# Mutating a minibinder against a VapC toxin

The target is a VapC family toxin of a type II toxin-antitoxin system from Brevundimonas, possibly a single domain: MTITIDTNVLVRLIVGDDPDQTRSARTEVLAAERVVVTLVALCEAVWVLKSRYGFGRDEIGRAIGVFLSIPSVIVDRPTVEHGLAHLNEGGDFTDAIIAAEGLALGGQSFVSFDRKAIRRLTQSGLAARLPGTLAK

The starting design is a 74-residue minibinder: MTVYERAYLEVIKGAAEDGGLSPRMKQVFANAKVFFADNPEVMEILELLLENPDDEPIPEEIKQKIRDLLEKNQ

Structure prediction before any mutation:
């Protein structure tokens, strides 16, 4: 069976802070042949880990890395790995996912008010700029 | 060793080389334990890391054990 899990199931598997829900989530994942995780659910889980659980940057990267090591997990791995590399360099995971999805949809430049995001994404090889600043 | 076991060990190696493991990170690693229970070498490394006192630097011999296992299974 191939299943898709939502943000809350993903968070239970990572954090394990509700024994009954964690057991149920673990049982479901162990029984499935494939467990699909969407980029949206993953980005939301990152926000929950940061905002609700106080995970730091390194802890988030490790938590995602551990989860991706589970054999049955299906995700857009190149996009997620790009996000993890960006996170490891001090960037925001979700910004990297947005930029990568944008490129896949034909976007040629990442436009943001966040100067740090622009600097870090440019260092990783993306075209990025502030609104209203076209480079020659 | 499978590609998945290698990926798990790579995350563990990075955490161990950065310093000690917090109780939170120990729980994150332990939560995935069931998915790797078939590999005794992975399980041995995980148990050594979980037994190390919270936040205390990981002994060099444990870090070397992780590196050696990853090298043997390229």
């Amino acid at each position: 069976m191939t299943i898709t899990i939502d943000t809350n199931v993903l968070v239970r598997l990572i954090v394990g802070d509700d024994p009954d829900q964690t057991r149920s989530a673990r049982t479901e994942v162990l029984a499935a042949e494939r467990v699909v995780v969407t980029l949206v659910a993953l980005c939301e889980a990152v926000w929950v880990l940061k905002s609700r659980y106080g995970f730091g940057r390194d802890e988030i990267g490790r938590a995602i890395g551990v989860f991706l090591s589970i054999p049955s997990v299906i995700v857009d791995r190149p996009t997620v790995e790009h996000g993890l590399a960006h996170l490891n360099e001090g960037g925001d995971f979700t910004d990297a996912i947005i930029a990568a999805e944008g490129l896949a949809l034909g976007g040629q430049s990442f436009v943001s008010f966040d100067r740090k995001a622009i600097r870090r994404l440019t260092q990783s090889g993306l075209a990025a700029r502030l609104p209203g600043t076209l480079a020659k | 060793m499978t590609v998945y076991e290698r990926a798990y060990l790579e995350v563990i190696k990075g955490a161990a080389e950065d310093g000690g493991l917090s109780p939170r990170m120990k729980q994150v690693f332990a939560n995935a334990k069931v998915f790797f229970a078939d590999n005794p070498e992975v399980m041995e490394i995980l148990e050594l890391l979980l037994e190390n006192p919270d936040d205390e630097p990981i002994p060099e011999e444990i870090k070397q054990k992780i590196r050696d296992l990853l090298e043997k299974n390229q």

The site on the target is largely helical. It includes nonpolar Leu13, Ile14, Val29, Leu30, Phe55, Val66, Phe67 and Ile70, charged Arg26, Asp58, Glu59 and Arg62, and polar Ser69. The binder faces it with its first two helices.

All structures and binding effects here are computed, not measured. Each mutant is built from the running best and compared with it. Mutated residues are always the binder's, and the partners they touch are the target's.

## R24K + A32F + V42L + E51K

In helix 2, Arg24 hydrogen-bonds to the backbone of target Tyr53 and Gly54, lies on Phe55 and forms a salt bridge with Glu59. Ala32 only grazes Val66. Val42 and Glu51, in helix 3, have no lasting target contact. Would these mutations make the binder better?

Prediction: Probably, yes, and this becomes the running best. Lys24 keeps only packing contacts, but Phe32 reaches Leu13, Ile14, Val66, Phe67 and Ile70. Binder Ser22 also gains a hydrogen bond to target Glu59. Filling the nonpolar hollow is the likeliest benefit, though no mutation is tested alone.

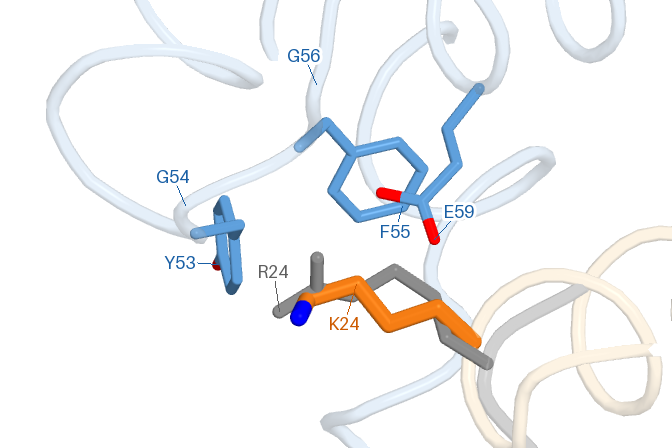
R24K near target Tyr53, Gly54, Phe55 and Glu59, with the old side chain gray, the new one orange and target residues blue. Each close-up shows one of several predicted models, with close polar atoms joined by dashes; only those that persist from model to model count as bonds in the text.

## Y4F + M25E

Tyr4, in helix 1, rests on target Ser69 and Pro71. Met25, in helix 2, lies against Glu59 and Arg62. How would you characterise the impact on the bound state?

Prediction: It is essentially unaltered, so the running best stays. Phe4 keeps the same partners, and Glu25 adds a salt bridge to Arg62. The cost of putting an acid beside Glu59 may cancel that gain.

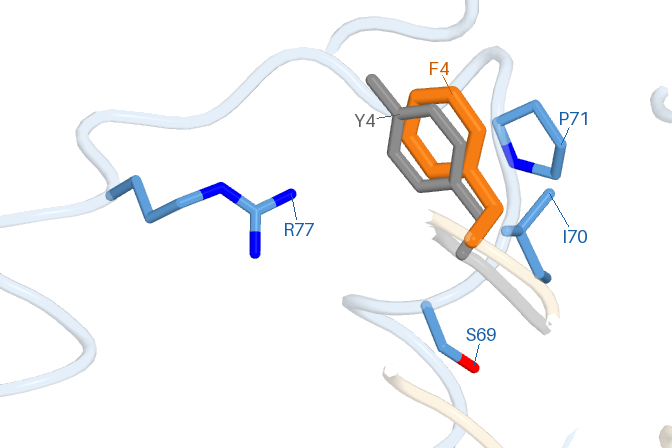
Y4F beside target Ser69, Ile70 and Pro71.

## Y4K + A7L + S22Q + K24L

Tyr4 covers target Ser69 and Pro71, while Ala7 brushes Ser69. Ser22, in a loop, hydrogen-bonds to Glu59, and Lys24 lies along Gly54, Phe55 and Glu59. Does this mutant show enhanced affinity?

Prediction: No, greatly diminished. The binder cannot be placed reliably, so there are no contacts to explain the loss or single out a mutation.

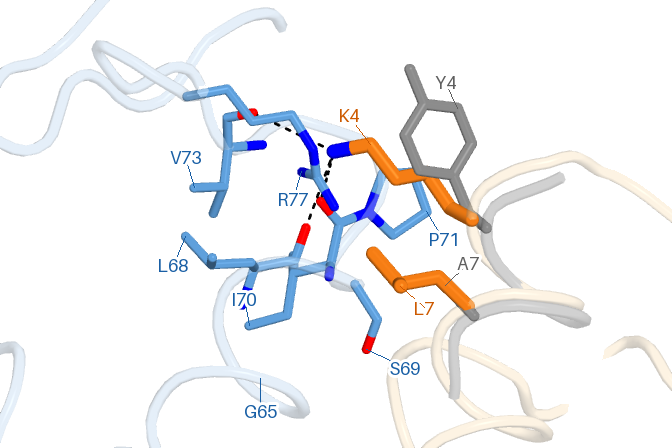
Y4K and A7L near target Gly65, Ser69 and Pro71.

## F35L

Phe35, in helix 2, sits against target Arg26, Val29, Leu30 and Ile70. Would leucine make the binder better?

Prediction: Probably not; it looks worse and is dropped. Leu35 keeps the nonpolar partners but loses Arg26, suggesting that this broad patch needs the reach of a ring.

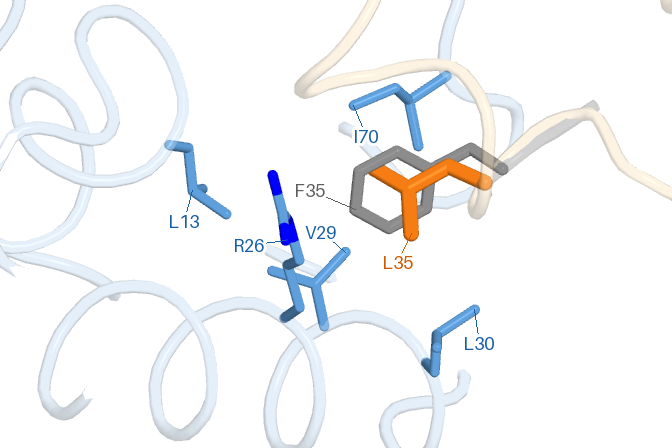
F35L among target Arg26, Val29, Leu30 and Ile70.

## A7S + N52H

Ala7, in helix 1, scarcely meets target Ser69. Asn52 is in a loop with no persistent target contact. What is the impact on the bound state?

Prediction: It is stabilised, and both mutations are carried forward. Ser7 touches and hydrogen-bonds to Ser69, and binder Phe36 gains contact with target Ile70. His52 stays off the interface, so the new hydroxyl is the more plausible cause, though it is not isolated.

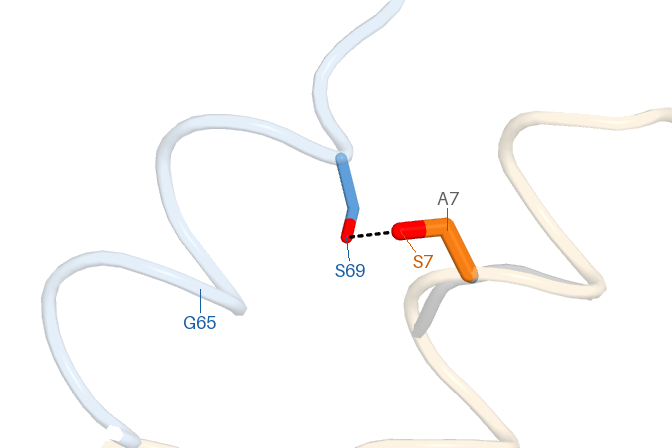
A7S near target Gly65 and Ser69.

## V11I

Val11, in helix 1, packs against target Arg62, Gly65 and Val66. Does isoleucine enhance affinity over the running best?

Prediction: Yes, and this is the new running best. Ile11 has the same partners, and its extra carbon probably fills the space over Gly65, which has no side chain, more snugly. Binder Phe35 also reaches target Leu13, although binder residues 7 and 8 lose some contact with Ser69.

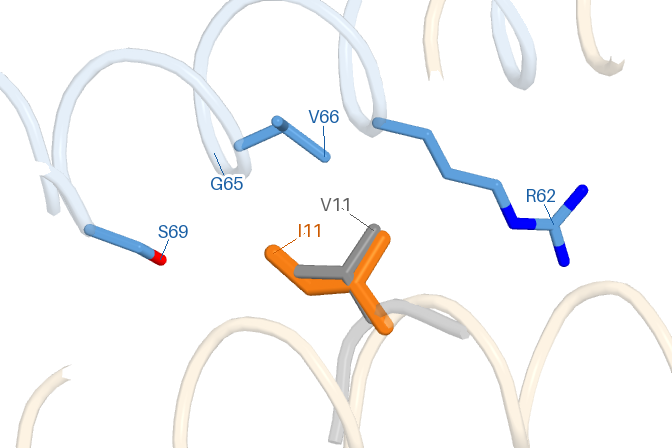
V11I against target Arg62, Gly65 and Val66.

## S7D + Y8L + A15E + D18R

Along helix 1, Ser7 hydrogen-bonds to target Ser69, Tyr8 touches Val66 and Ala15 touches Arg62. Asp18 forms a salt bridge with Arg62 while lying near the like-charged Asp58. Would these mutations improve the binder?

Prediction: Probably not; it looks far worse and is discarded. Leu8 still touches Val66 and Glu15 pairs with Arg62, but Asp7 loses the hydrogen bond and Arg18 puts a positive charge beside Arg62. Turning that attraction into repulsion may account for much of the loss.

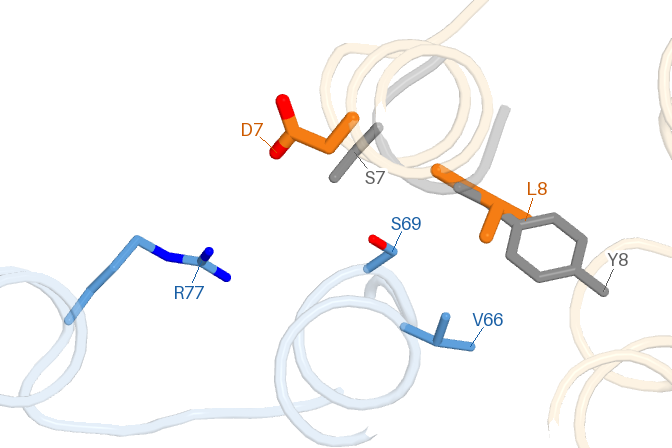
Y8L and S7D near target Val66 and Ser69.

## F35V

Phe35 now spans target Leu13, Arg26, Val29, Leu30 and Ile70. How does valine affect the bound state?

Prediction: It is strongly destabilised, so Phe35 stays. Val35 reaches only Ile70, and binder Phe36 loses its own contact there. Valine seems too short to cover the patch.

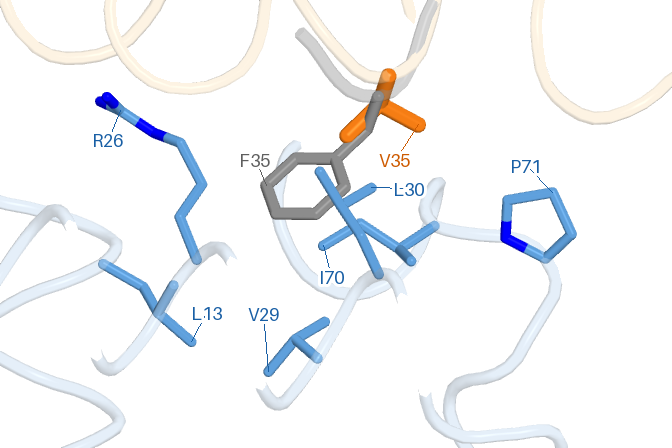
F35V facing target Leu13, Arg26, Val29, Leu30 and Ile70.

## F36Y

Phe36, in helix 2, lies on target Ser69 and Ile70. Does the tyrosine mutant show enhanced affinity?

Prediction: No, diminished, and Phe36 is kept. Tyr36 hydrogen-bonds to the backbone of both residues but stops packing against Ile70, while binder Phe35 loses target Leu13 and Arg26. The new bonds apparently fail to repay the disturbed packing.

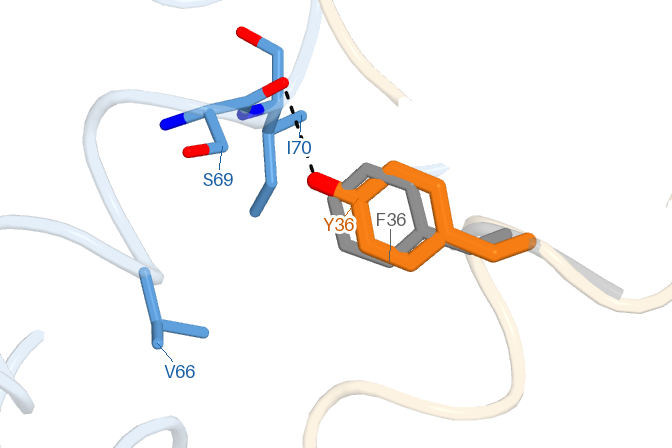
F36Y beside target Val66, Ser69 and Ile70.

## Y4F + K24Y

Tyr4 contacts target Ser69 and Pro71, and Lys24 contacts Gly54, Phe55 and Glu59. Would this pair make the binder better?

Prediction: Probably not; it looks worse and is set aside. Phe4 keeps its partners. Tyr24 lies on Tyr53, Phe55 and Glu59 and bonds to the Tyr53 backbone, yet binder residues 34 to 36 each lose a contact. The bulky ring may shift helix 2, though Y4F could contribute.

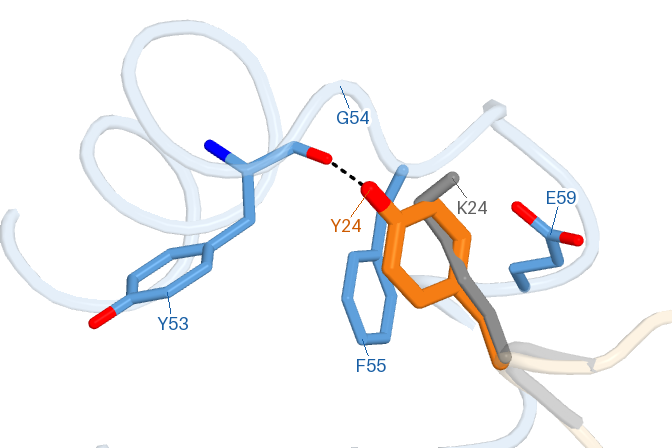
K24Y near target Tyr53, Gly54, Phe55 and Glu59.

## Y4F + I11L

Tyr4 rests on target Ser69 and Pro71, and Ile11 on Arg62, Gly65 and Val66. How would you characterise the impact on the bound state?

Prediction: It is destabilised, and neither mutation is kept. Phe4 again holds its contacts, but Leu11 loses Arg62, and binder Phe35 and Phe36 each lose a partner. Leucine is the same size as isoleucine, so branching may matter here, although the mutation is not tested alone.

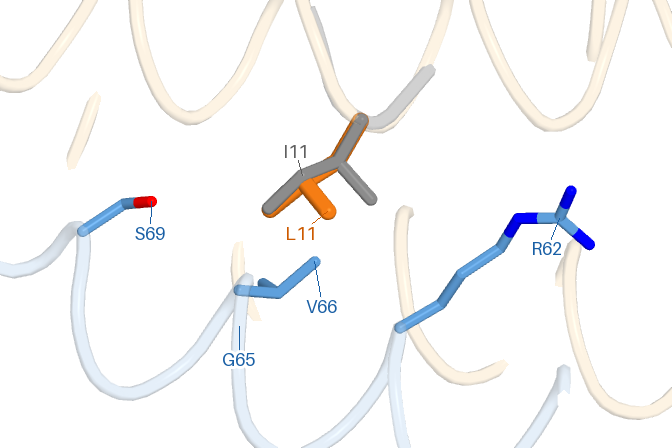
I11L against target Arg62, Gly65 and Val66.

## V28I + V34W

In helix 2, Val28 sits on target Phe55 and Ala63, and Val34 on Arg26 and Leu30. Does this mutant show enhanced affinity?

Prediction: No, diminished, so both valines stay. Ile28 adds Glu59 and Val66, but Trp34 loses Leu30, and binder Asn31 loses its hydrogen bonds to target Arg26. Either larger side chain could be unsettling the helix's fit.

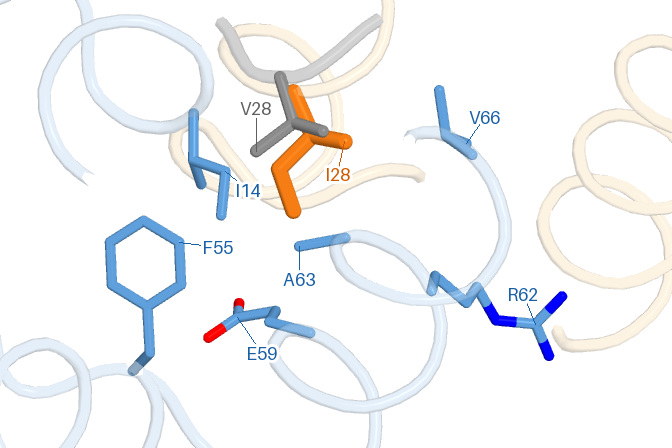
V28I among target Phe55, Glu59, Ala63 and Val66.

## V28A

Val28 fills the space by target Phe55 and Ala63. Would alanine make the binder better?

Prediction: Probably not; it looks worse and is dropped. Ala28 loses both partners and merely grazes Ile14, presumably leaving a nonpolar gap.

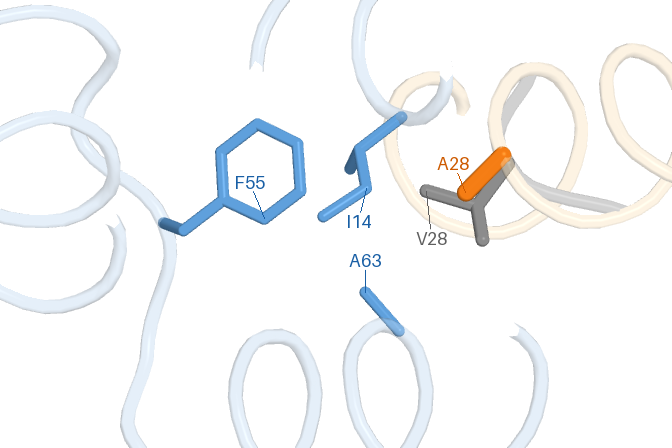
V28A near target Ile14, Phe55 and Ala63.

## A15R

Ala15, in helix 1, lies against target Arg62. What does arginine do to the bound state?

Prediction: It destabilises it, so Ala15 remains. Arg15 gains a salt bridge with Asp58 but also sits close to Arg62, and the repulsion seems to outweigh the new pairing.

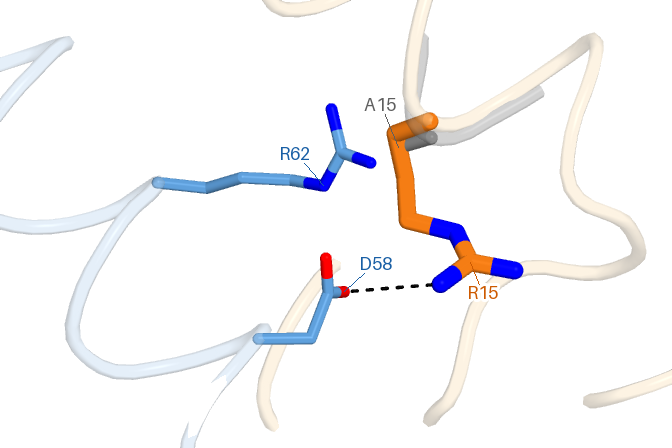
A15R beside target Asp58 and Arg62.

## F35A

Phe35 covers target Leu13, Arg26, Val29, Leu30 and Ile70. Does the alanine mutant show enhanced affinity?

Prediction: No, greatly diminished, and it is discarded. Ala35 hardly reaches even Ile70, and binder Lys24, Val34 and Phe36 each lose a contact. Together with the leucine and valine mutants, this suggests that the ring anchors helix 2.

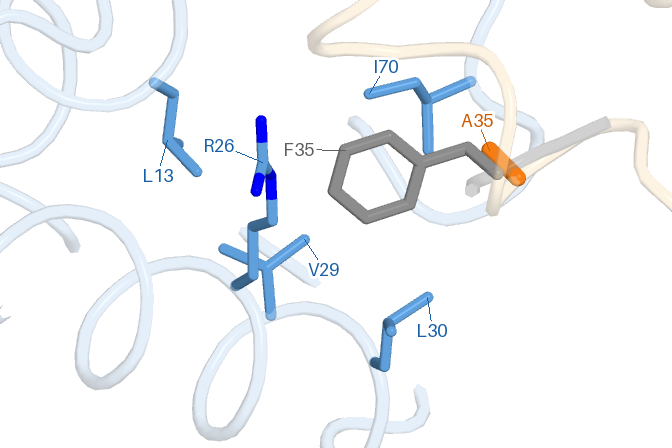
F35A facing target Leu13, Arg26, Val29, Leu30 and Ile70.

## Y8F + G14N + A15L + F36R

Tyr8 touches target Val66, the Gly14 backbone hydrogen-bonds to Arg62, and Ala15 packs against that same arginine. Phe36 lies on Ser69 and Ile70. Would these mutations improve the binder?

Prediction: Probably not; it looks far worse, and the running best stands. Phe8 and Leu15 keep their partners, but Asn14 loses the backbone bond. Arg36 hydrogen-bonds to Ser69 and leaves Ile70, while binder Ser7 loses its bond to Ser69. As with Tyr36, polar contacts may be a poor trade for packing, though blame cannot be assigned to one mutation.

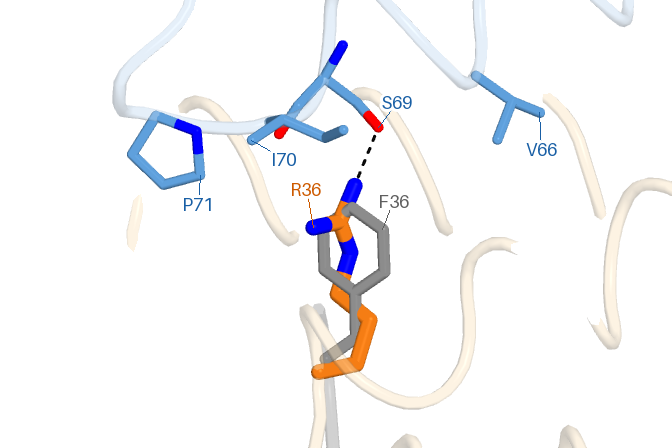
F36R near target Val66, Ser69, Ile70 and Pro71.

## I11N + A15S

Ile11 packs against target Arg62, Gly65 and Val66, and Ala15 against Arg62. What is the impact on the bound state?

Prediction: It is destabilised, and the pair is not kept. Asn11 retains only Gly65 and Val66, and Ser15 scarcely touches Arg62. The nonpolar originals probably suit the hydrocarbon stem of that arginine better.

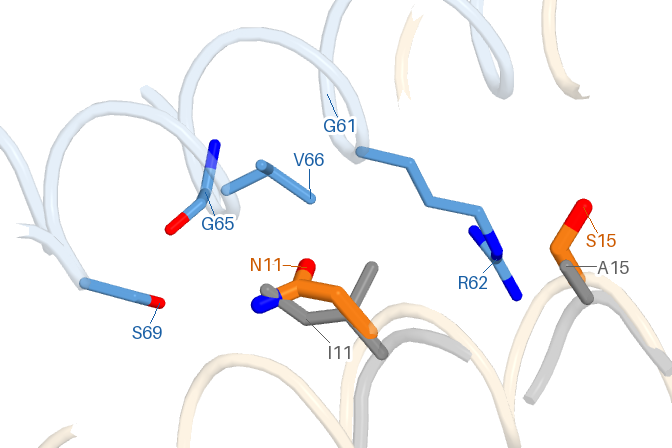
I11N and A15S near target Arg62, Gly65 and Val66.

## K24N

Lys24 runs along target Gly54, Phe55 and Glu59. Does asparagine enhance affinity over the running best?

Prediction: No, it is comparable, so Lys24 stays. Asn24 gives up Gly54 but still touches Phe55 and Glu59, and hydrogen-bonds to the latter. A positive charge appears unnecessary here.

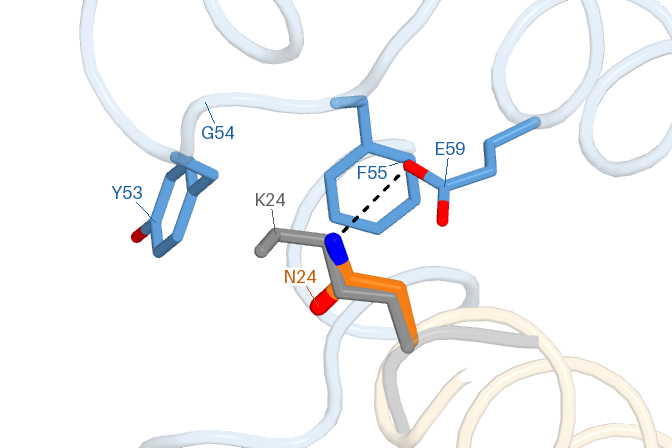
K24N near target Gly54, Phe55 and Glu59.

## Y4F + N31Y

Tyr4 rests on target Ser69 and Pro71. Asn31, in helix 2, hydrogen-bonds to Arg26 and to the backbone of Ile14 and Val15. Would this pair make the binder better?

Prediction: Probably not; it looks far worse and is discarded. No dependable bound arrangement emerges. Earlier mutants containing Y4F keep their placement, so suspicion falls on Tyr31, whose ring is unlikely to reproduce the compact amide's hydrogen bonds.

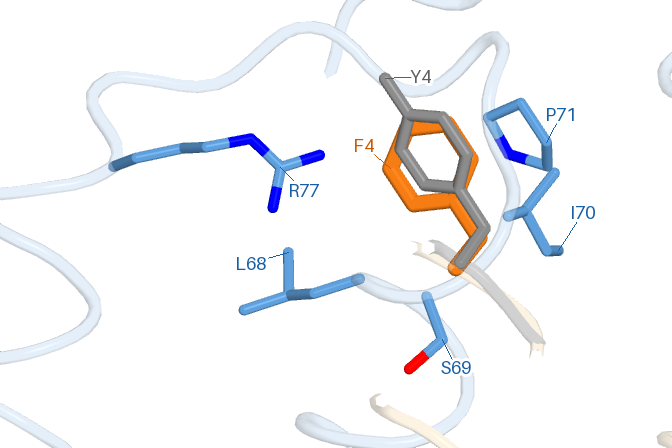
Y4F near target Ser69 and Pro71, with the mutant laid onto the earlier design's pose.

## The final design

The overall best carries A7S + V11I + R24K + A32F + V42L + E51K + N52H. It is predicted to bind far better than the starting design, with a confidently modelled interface.

Final sequence: MTVYERSYLEIIKGAAEDGGLSPKMKQVFANFKVFFADNPELMEILELLLKHPDDEPIPEEIKQKIRDLLEKNQ

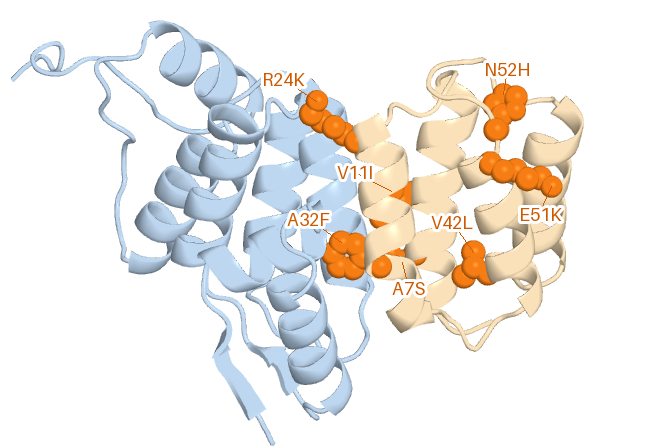
The final complex, with the target pale blue, the binder pale orange and side chains that differ from the start as orange spheres.

## What this target wants from a binder

The predictions favor nonpolar packing from helix 2. The clearest case is phenylalanine at binder position 35, over target Leu13, Arg26, Val29, Leu30 and Ile70, where every smaller replacement fares worse. They also favor phenylalanine over tyrosine at 36, valine over alanine at 28 and, less directly, phenylalanine at 32 to fill the hollow by target Val66 and Phe67.

In helix 1, they favor isoleucine at 11 and alanine at 15, both against target Arg62. The evidence for the polar contacts comes from combined mutations, but points to binder Ser7 for target Ser69, binder Asp18 for target Arg62, and binder Asn31 for target Arg26 and the backbone of Ile14 and Val15. Binder position 24 accepts lysine or asparagine.

The predictions disfavor positive charge beside target Arg62, shrinking the nonpolar side chains of helix 2, and adding hydrogen bonds at the expense of packing.